Substitutions in an antibody Fv against a FeoA-like protein

The target is the ferrous iron transporter FeoA-like domain-containing protein from the Bacteroidota/Chlorobiota group: MIVPLTTTKIGEQVRVSCLNCTSEDTCRLQELGCVEGATGTVVSNQKNIILQVGECRLAITHPLAMNILVEPVSKKK

The starting Fv, with heavy (HC) and light (LC) chains each numbered sequentially: VH: QVQLQQWGAGLLKPSETLSLTCAVYGGSSRNQLSSWIRQPPGKGLEWIGEINQSGSTNYNPSLKSRVTMSVDTSKNQFSLKVSSVTAADTAVYFCARFDADKGVNFVWGKGTTVTVSS VL: QSVLTQPPSASGTPGQRVSISCSGSSSNIGRTGVWWYQQLPGTAPKLLIFLNNKRPSGVPDRFSGSKSGTSASLAISGLRSEDEADYYCAAGDLTLDASVFGTGTKVTVL

Computed backbone of the complex, before any changes:
């Protein structure tokens, strides 16, 4: 159940599954704590997706967010 | 599993407004990303724009001044309007939707032929 | 206008491998993933490849994609008569803040 970040809803918790570090943009996200396995909360999904990872809020443009694969965190149990 | 059904007027005069609607059947309740793409006769695909579940839009810069998209989440529908049409707007218009239920897929409607006559 | 350039045609005989190039720039293919669509005659496009080399469910593994620098390639191995179609690449463009399509390639099975 791995999907692009763009398909997420406000308030949803996700786990980062894949970032392509060959892009300067994705490597900068990793330096700010958006690494594989990190969990975050979608704060906004308007023009930009705002993802909160730990104490940081990351603004991710829509075309870039298509390159970020996440796994929705199960709400069961 | 996602199916799209689209409709709208297929024959327009110059200066009229093109209006198309797309209904979505099945699929996930995830944040829905819906798109319109057109294909002039004998030519390639041109992205028109996209709209998400909250109504946030992103349009092709060359068309932005004439394009409006909207979403009706209660009916699971989304719409396209293109104002001030000319013969250059003659094309097949496709709606498309991300289907994230079983991983990534981008499902397309069958298309609506739009002809702008003089 | 298309931002991504593809050859207008490609051909092969059944069983052969056909490759289709897609040439872009640092604002699109150089920084975002490439998507590939198949359009059979008289039909709507269908997604074949997303994010350079990933296949949606139901797409045969004889379709493969790759990317190097600002260029991408779709390969069709074991060419079959039903593969005769138009093929389009697409990518997000970070400068235009938009999606862009390639010029299209008609694949003919001889």
């Amino acid at each position: 159940m791995i999907v692009p970040l763009t398909t997420t809803k406000i308030g949803e918790q996700v786990r980062v599954s894949c970032l392509n570090c060959t892009s300067e943009d994705t490597c900068r996200l990793q330096e700010l704590g958006c690494v594989e396995g990190a969990t975050g909360t979608v704060v906004s999904n308007q023009k930009n997706i705002i993802l909160q990872v730990g104490e940081c809020r990351l603004a991710i443009t829509h075309p870039l967010a298509m390159n970020i694969l996440v796994e929705p965190v199960s709400k069961k149990k | 599993q996602v199916q799209l059904q689209q409709w709208g007027a297929g024959l327009l005069k110059p200066s009229e407004t093109l209006s198309l609607t797309c209904a979505v059947y099945g699929g996930s309740s995830r944040n829905q990303l819906s798109s319109w793409i057109r294909q002039p006769p004998g030519k390639g695909l041109e992205w028109i724009g996209e709209i998400n579940q909250s109504g946030s839009t992103n349009y092709n810069p060359s068309l932005k001044s004439r394009v409006t998209m909207s979403v009706d989440t209660s009916k699971n529908q989304f719409s396209l309007k293109v104002s001030s049409v000319t013969a250059a707007d003659t094309a097949v218009y496709f709606c498309a939707r991300f289907d994230a239920d079983k991983g990534v897929n981008f499902v397309w409607g069958k298309g609506t032929t739009v002809t702008v006559s003089s | 206008q298309s931002v991504l350039t593809q050859p207008p045609s490609a051909s092969g005989t059944p069983g052969q491998r056909v490759s289709i190039s897609c040439s872009g720039s640092s604002s699109n293919i150089g920084r975002t993933g490439v998507w590939w669509y198949q359009q059979l005659p008289g039909t709507a496009p269908k997604l074949l490849i997303f994010l350079n080399n990933k296949r949606p469910s139901g797409v045969p593994d004889r379709f493969s994609g790759s990317k190097s620098g600002t260029s991408a390639s779709l390969a069709i191995s074991g060419l079959r008569s039903e593969d005769e179609a138009d093929y389009y690449c697409a990518a997000g463009d970070l400068t235009l803040d938009a999606s862009v399509f390639g010029t299209g390639t008609k694949v003919t099975v001889l």

All structures and binding outcomes here are computational predictions, and none has been measured.

Q: In the starting design, the first reference, LC Arg31 forms a salt bridge with target Asp25. Is the LC R31N variant predicted to bind worse?

A: Yes, worse. The variant cannot be placed reliably on the target. Asparagine is shorter and uncharged, so losing the attraction to Asp25 is the likely cause.

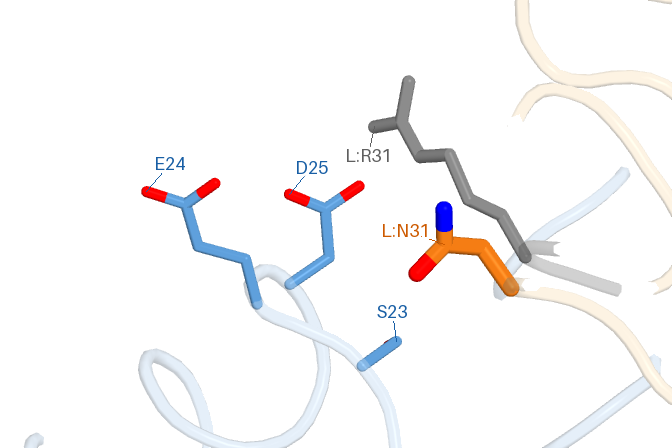
LC R31N near target Ser23, Glu24 and Asp25, with the old side chain gray, the new one orange and target residues blue. Only one of the repeated predictions is pictured each time, with dashes for its possible hydrogen bonds; the text follows the consensus of the predictions, so the two can differ.

Q: HC Ala100 grazes target Val3, and LC Thr32 grazes target Pro63 and Asn67. Is HC A100W + LC T32S likely to strengthen binding?

A: No, it probably weakens it. No dependable complex emerges to show why. Tryptophan may be too bulky, or the threonine methyl group may matter, but this trial cannot separate the two.

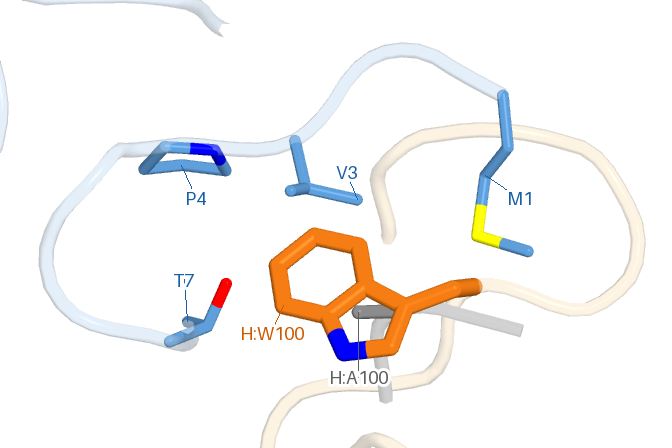
HC A100W beside target Met1, Val3, Pro4 and Thr7.

Q: HC Glu50 hydrogen-bonds to target His62. Could you say whether HC E50L is a favourable change for binding?

A: It is predicted to be neutral, and the reference stays. Leucine only brushes target Thr6 and His62, and HC Arg30 loses its salt bridge to target Glu12. However, HC Ser56 now hydrogen-bonds to His62, HC Asn58 packs against it, and HC Leu33 meets Thr6. These neighbours may make up for the losses.

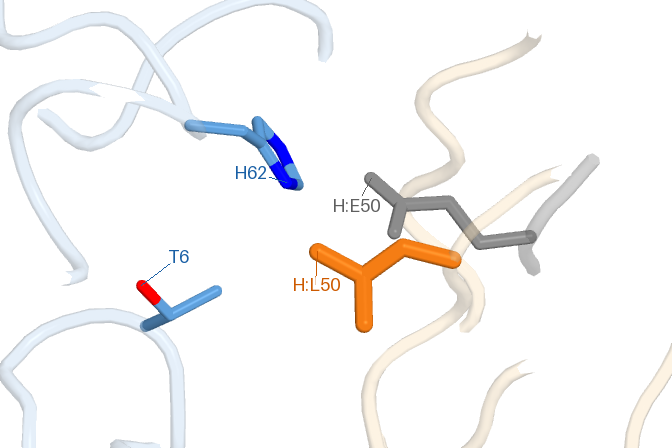
HC E50L with target Thr6 and His62.

Q: HC Ser29 makes a backbone hydrogen bond to target Lys9, and HC Asn58 lightly touches target Lys47. Does HC S29A + N58P damage the interface?

A: No, binding likely holds, though the pair is not kept. Neither new residue has a lasting target contact. Compensation may come from the second HC loop, where Asn52 and Ser54 engage target Asn45 and HC Gln53 hydrogen-bonds to the backbone of target Thr7.

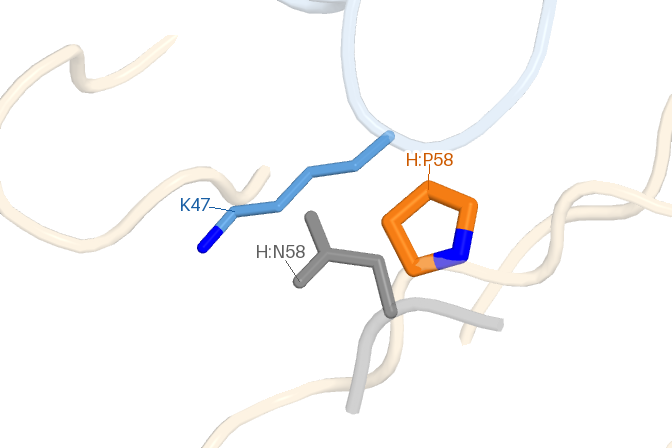
HC N58P beside target Lys47.

Q: LC Ser99 makes no consistent contact with the target. Is the LC S99Y variant expected to bind worse?

A: No, far better by prediction, and it becomes the reference. Tyrosine hydrogen-bonds to the backbone of target His62 and rests against target Pro63 and Met66. HC Phe106 also meets Met66, and HC Asn31 gains a hydrogen bond to the backbone of target Thr7. The ring probably fills space that serine leaves empty, covering nonpolar surface while giving its hydroxyl a partner.

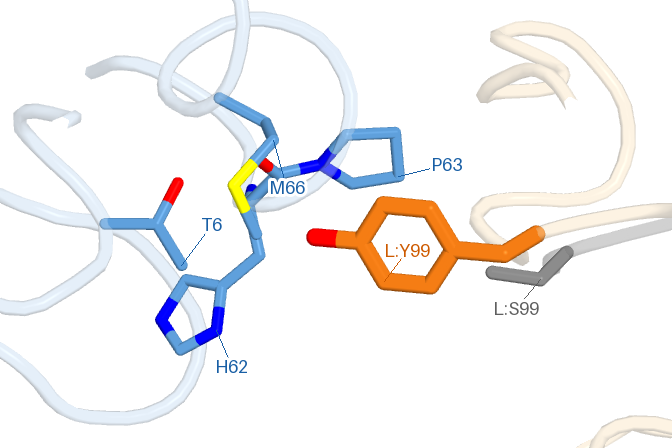
LC S99Y with target Thr6, His62, Pro63 and Met66.

Q: HC Arg30 forms a salt bridge with target Glu12, and LC Leu51 lies against target Asn20, Asn67 and Leu69. Is HC R30E + LC L51V likely to strengthen binding?

A: Yes, likely, and both substitutions join the reference. Glutamate pairs with target Lys9 instead, while valine keeps the Asn67 and Leu69 contacts. Target Asn67 trades a hydrogen bond from LC Gly33 for one from LC Trp35, and LC Thr32 and Phe50 gain packing against target Leu64 and Leu69, respectively. Either the new charge pairing or a closer fit around the smaller valine could be responsible.

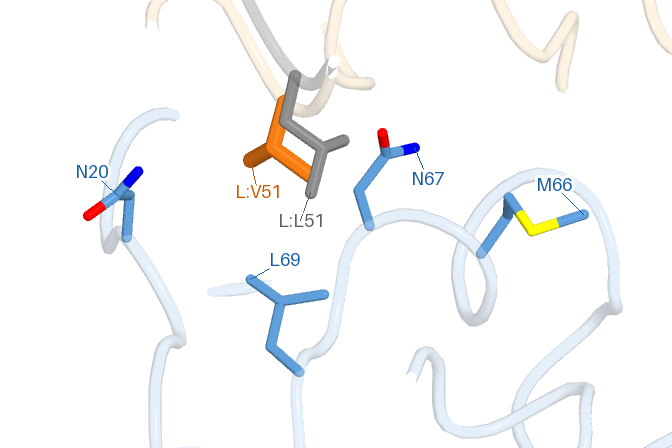
LC L51V with target Asn20, Met66, Asn67 and Leu69.

Q: HC Val104 skims target Ile2 and Pro4, while LC Tyr99 engages target His62, Pro63 and Met66. Would you be able to tell me whether HC V104F + LC Y99S damages the interface?

A: Binding likely holds, and the reference keeps its valine and tyrosine. Serine gives up the tyrosine's contacts, but phenylalanine spreads over target Ile2, Val3, Pro4 and Leu69, and HC Ser56 and LC Gly33 gain hydrogen bonds. Covering this hydrophobic patch plausibly offsets the missing tyrosine, although HC V104F is not tested alone.

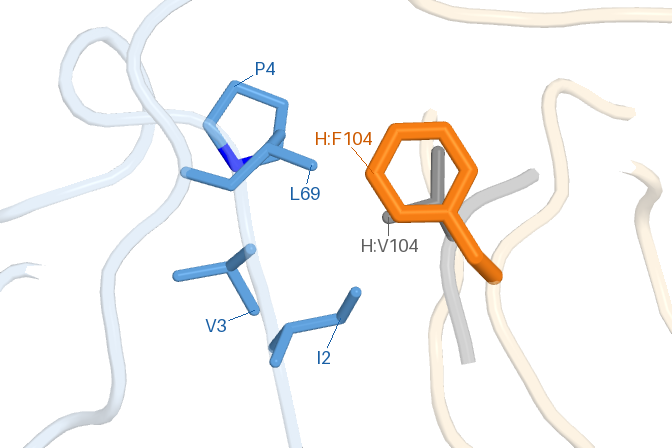
HC V104F among target Ile2, Val3, Pro4 and Leu69.

Q: LC Arg31 now rests on target Ser23 as well as pairing with target Asp25. Does LC R31L harm the interface?

A: Yes, binding likely suffers, so arginine stays. Leucine preserves the Ser23 contact, and LC Gly33 regains its backbone hydrogen bond to target Asn67, but the salt bridge is gone. As with asparagine, the missing positive charge is the probable cost.

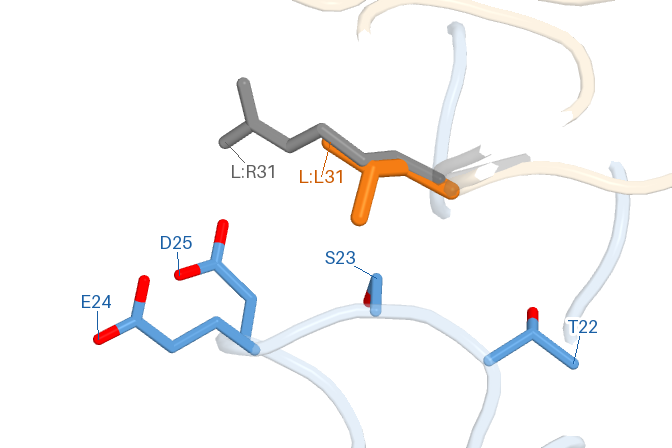
LC R31L near target Thr22, Ser23, Glu24 and Asp25.

Q: LC Gly33 just reaches target Asn67, and LC Gly92 just reaches target Pro63. Is the LC G33N + G92L variant predicted to bind worse?

A: Yes, far worse, and it is set aside. Modelling finds no convincing bound arrangement. Glycine fits tight spaces and allows unusual backbone angles, so either new side chain could crowd the interface or distort its loop.

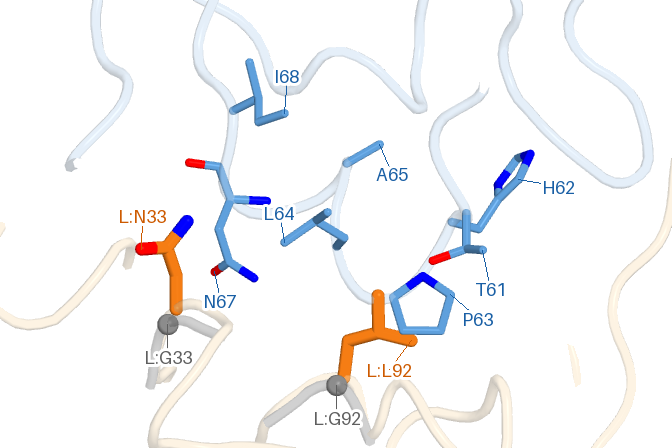
LC G33N + G92L laid onto the reference's pose, near target His62, Pro63, Leu64 and Asn67.

Q: Is LC G92L alone, replacing the glycine that grazes target Pro63, likely to strengthen binding?

A: No, it probably weakens it greatly, and glycine stays. Again there is no reliable complex, so this substitution suffices for a large predicted loss. The light contact of LC Gly92 may reflect a tight spot with no room for leucine. The effect of LC G33N itself remains unknown.

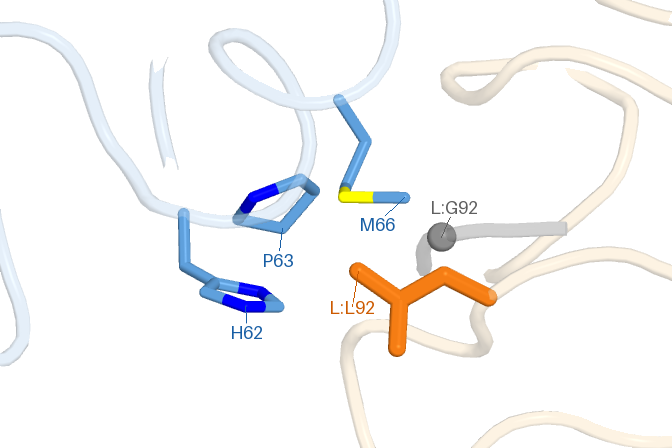
LC G92L with target His62, Pro63 and Met66.

Q: LC Thr32 sits against target Leu64. Could you say whether LC T32I is favourable for binding?

A: It is predicted to be unfavourable and is not kept. Isoleucine touches both target Pro63 and Leu64, but LC Leu94 loses Leu64 and HC Asn31 loses target Val3. The larger side chain may win its extra contact by displacing useful packing elsewhere.

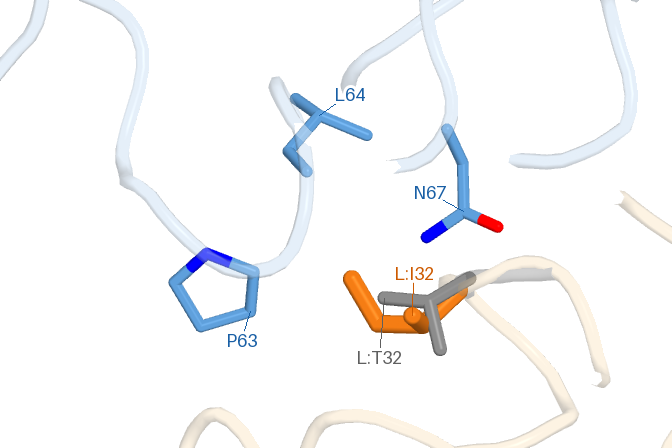
LC T32I beside target Pro63, Leu64 and Asn67.

Q: LC Gly33 and Gly92 have only glancing contacts with target Asn67 and Pro63, respectively. Can you tell me whether LC G33R + G92M damages the interface?

A: Yes, binding likely suffers badly, and both glycines stay. The variant has no trustworthy position on the target. Methionine may crowd LC position 92 despite its flexibility, much as leucine seems to, though the arginine could also contribute.

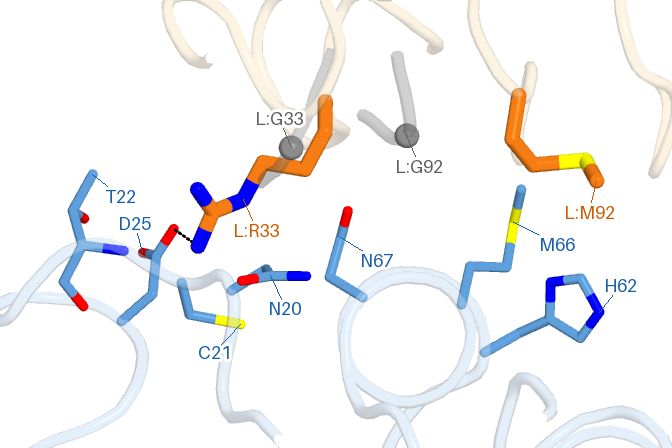
LC G33R + G92M with target residues including Asn20, Asp25, His62, Met66 and Asn67.

Q: HC Asn52 hydrogen-bonds to the backbone of target Asn45, and LC Asp97 forms a salt bridge with target Lys47. Is the HC N52T + LC D97E variant expected to bind worse?

A: No, about equally in the model, so the reference is unchanged. Glutamate preserves the salt bridge, while threonine only brushes target Thr6, Asn45 and His62. A new hydrogen bond from HC Asn31 to target Glu12 may balance the one lost.

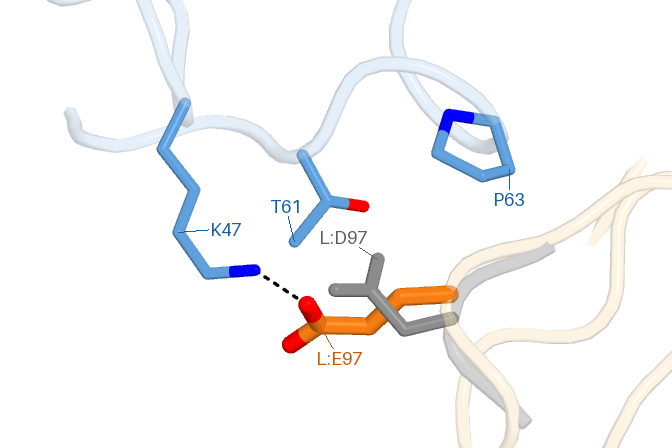
LC D97E with target Lys47, Thr61 and Pro63.

Q: HC Asn58 hydrogen-bonds to target His62 and the backbone of target Gln46, while LC Arg31 engages target Ser23 and Asp25. Is HC N58Y + LC R31H likely to strengthen binding?

A: No, it probably weakens it, and neither substitution is kept. Tyrosine replaces those hydrogen bonds with packing against target His62 and Pro63, and histidine scarcely reaches target Asp25 and Leu64. LC Phe50 and Leu94 lose packing too. A short, mostly neutral histidine failing to replace the salt bridge fits the other LC Arg31 trials, but the tyrosine may share the blame.

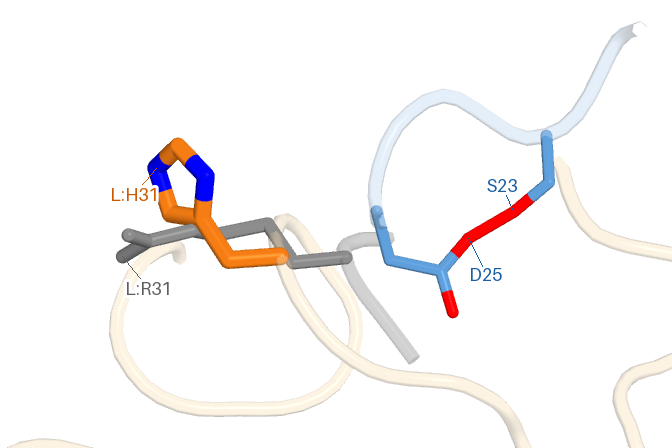
LC R31H near target Ser23 and Asp25.

Q: HC Asn31 touches target Val3 and Thr7, hydrogen-bonding to the latter's backbone, and HC Asn58 bonds to target Gln46 and His62. Could you say whether HC N31H + N58L is a favourable change for binding?

A: Yes, it is predicted to be favourable, and it becomes the reference. Histidine contacts target Val3, Thr7, Thr8, Glu12 and Pro72 and hydrogen-bonds to Glu12. Leucine gives up the asparagine's hydrogen bonds and settles against target Pro63. Broader packing probably outweighs the lost polar contacts, although neither substitution can be credited alone.

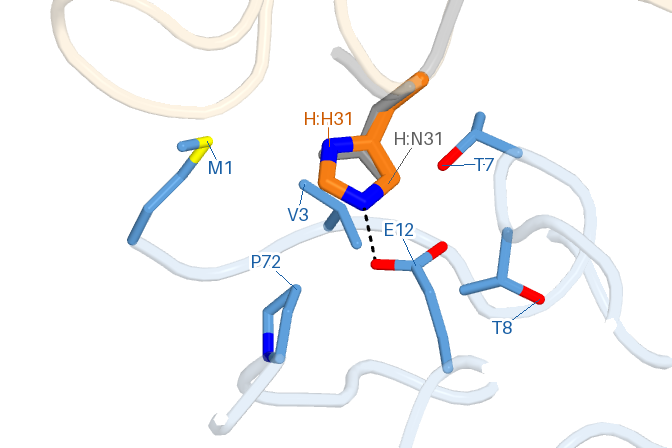
HC N31H among target Met1, Val3, Thr7, Thr8, Glu12 and Pro72.

The best design overall carries HC R30E + N31H + N58L and LC L51V + S99Y. It is predicted to bind far better than the start, with a confidently modelled interface.

Its sequence is: VH: QVQLQQWGAGLLKPSETLSLTCAVYGGSSEHQLSSWIRQPPGKGLEWIGEINQSGSTLYNPSLKSRVTMSVDTSKNQFSLKVSSVTAADTAVYFCARFDADKGVNFVWGKGTTVTVSS VL: QSVLTQPPSASGTPGQRVSISCSGSSSNIGRTGVWWYQQLPGTAPKLLIFVNNKRPSGVPDRFSGSKSGTSASLAISGLRSEDEADYYCAAGDLTLDAYVFGTGTKVTVL

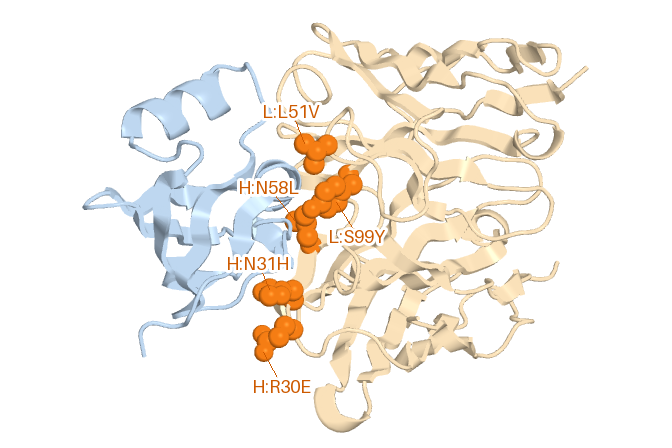
The whole final complex, with the target pale blue, the binder pale orange and side chains that differ from the start as orange spheres.

The predictions favour a binder that covers the target's helical stretch from His62 to Asn67. The clearest gain comes from tyrosine at LC 99, which combines aromatic packing with a hydrogen bond to the target backbone. Around it, LC Trp35 and HC Phe106 meet target Met66, and leucines at LC 94 and HC 58 meet target Pro63.

Beyond that stretch, they favour arginine at LC 31 opposite target Asp25. Glutamate at HC 30 facing target Lys9, histidine at HC 31 facing target Glu12 and a compact valine at LC 51 also appear suitable, though, like HC Leu58, they are supported only by paired substitutions. HC 50 and 52 seem more tolerant of change.

The changes to avoid, by these predictions, are removing the positive charge at LC 31, enlarging LC Thr32 to isoleucine and, above all, putting a bulky side chain in place of LC Gly92.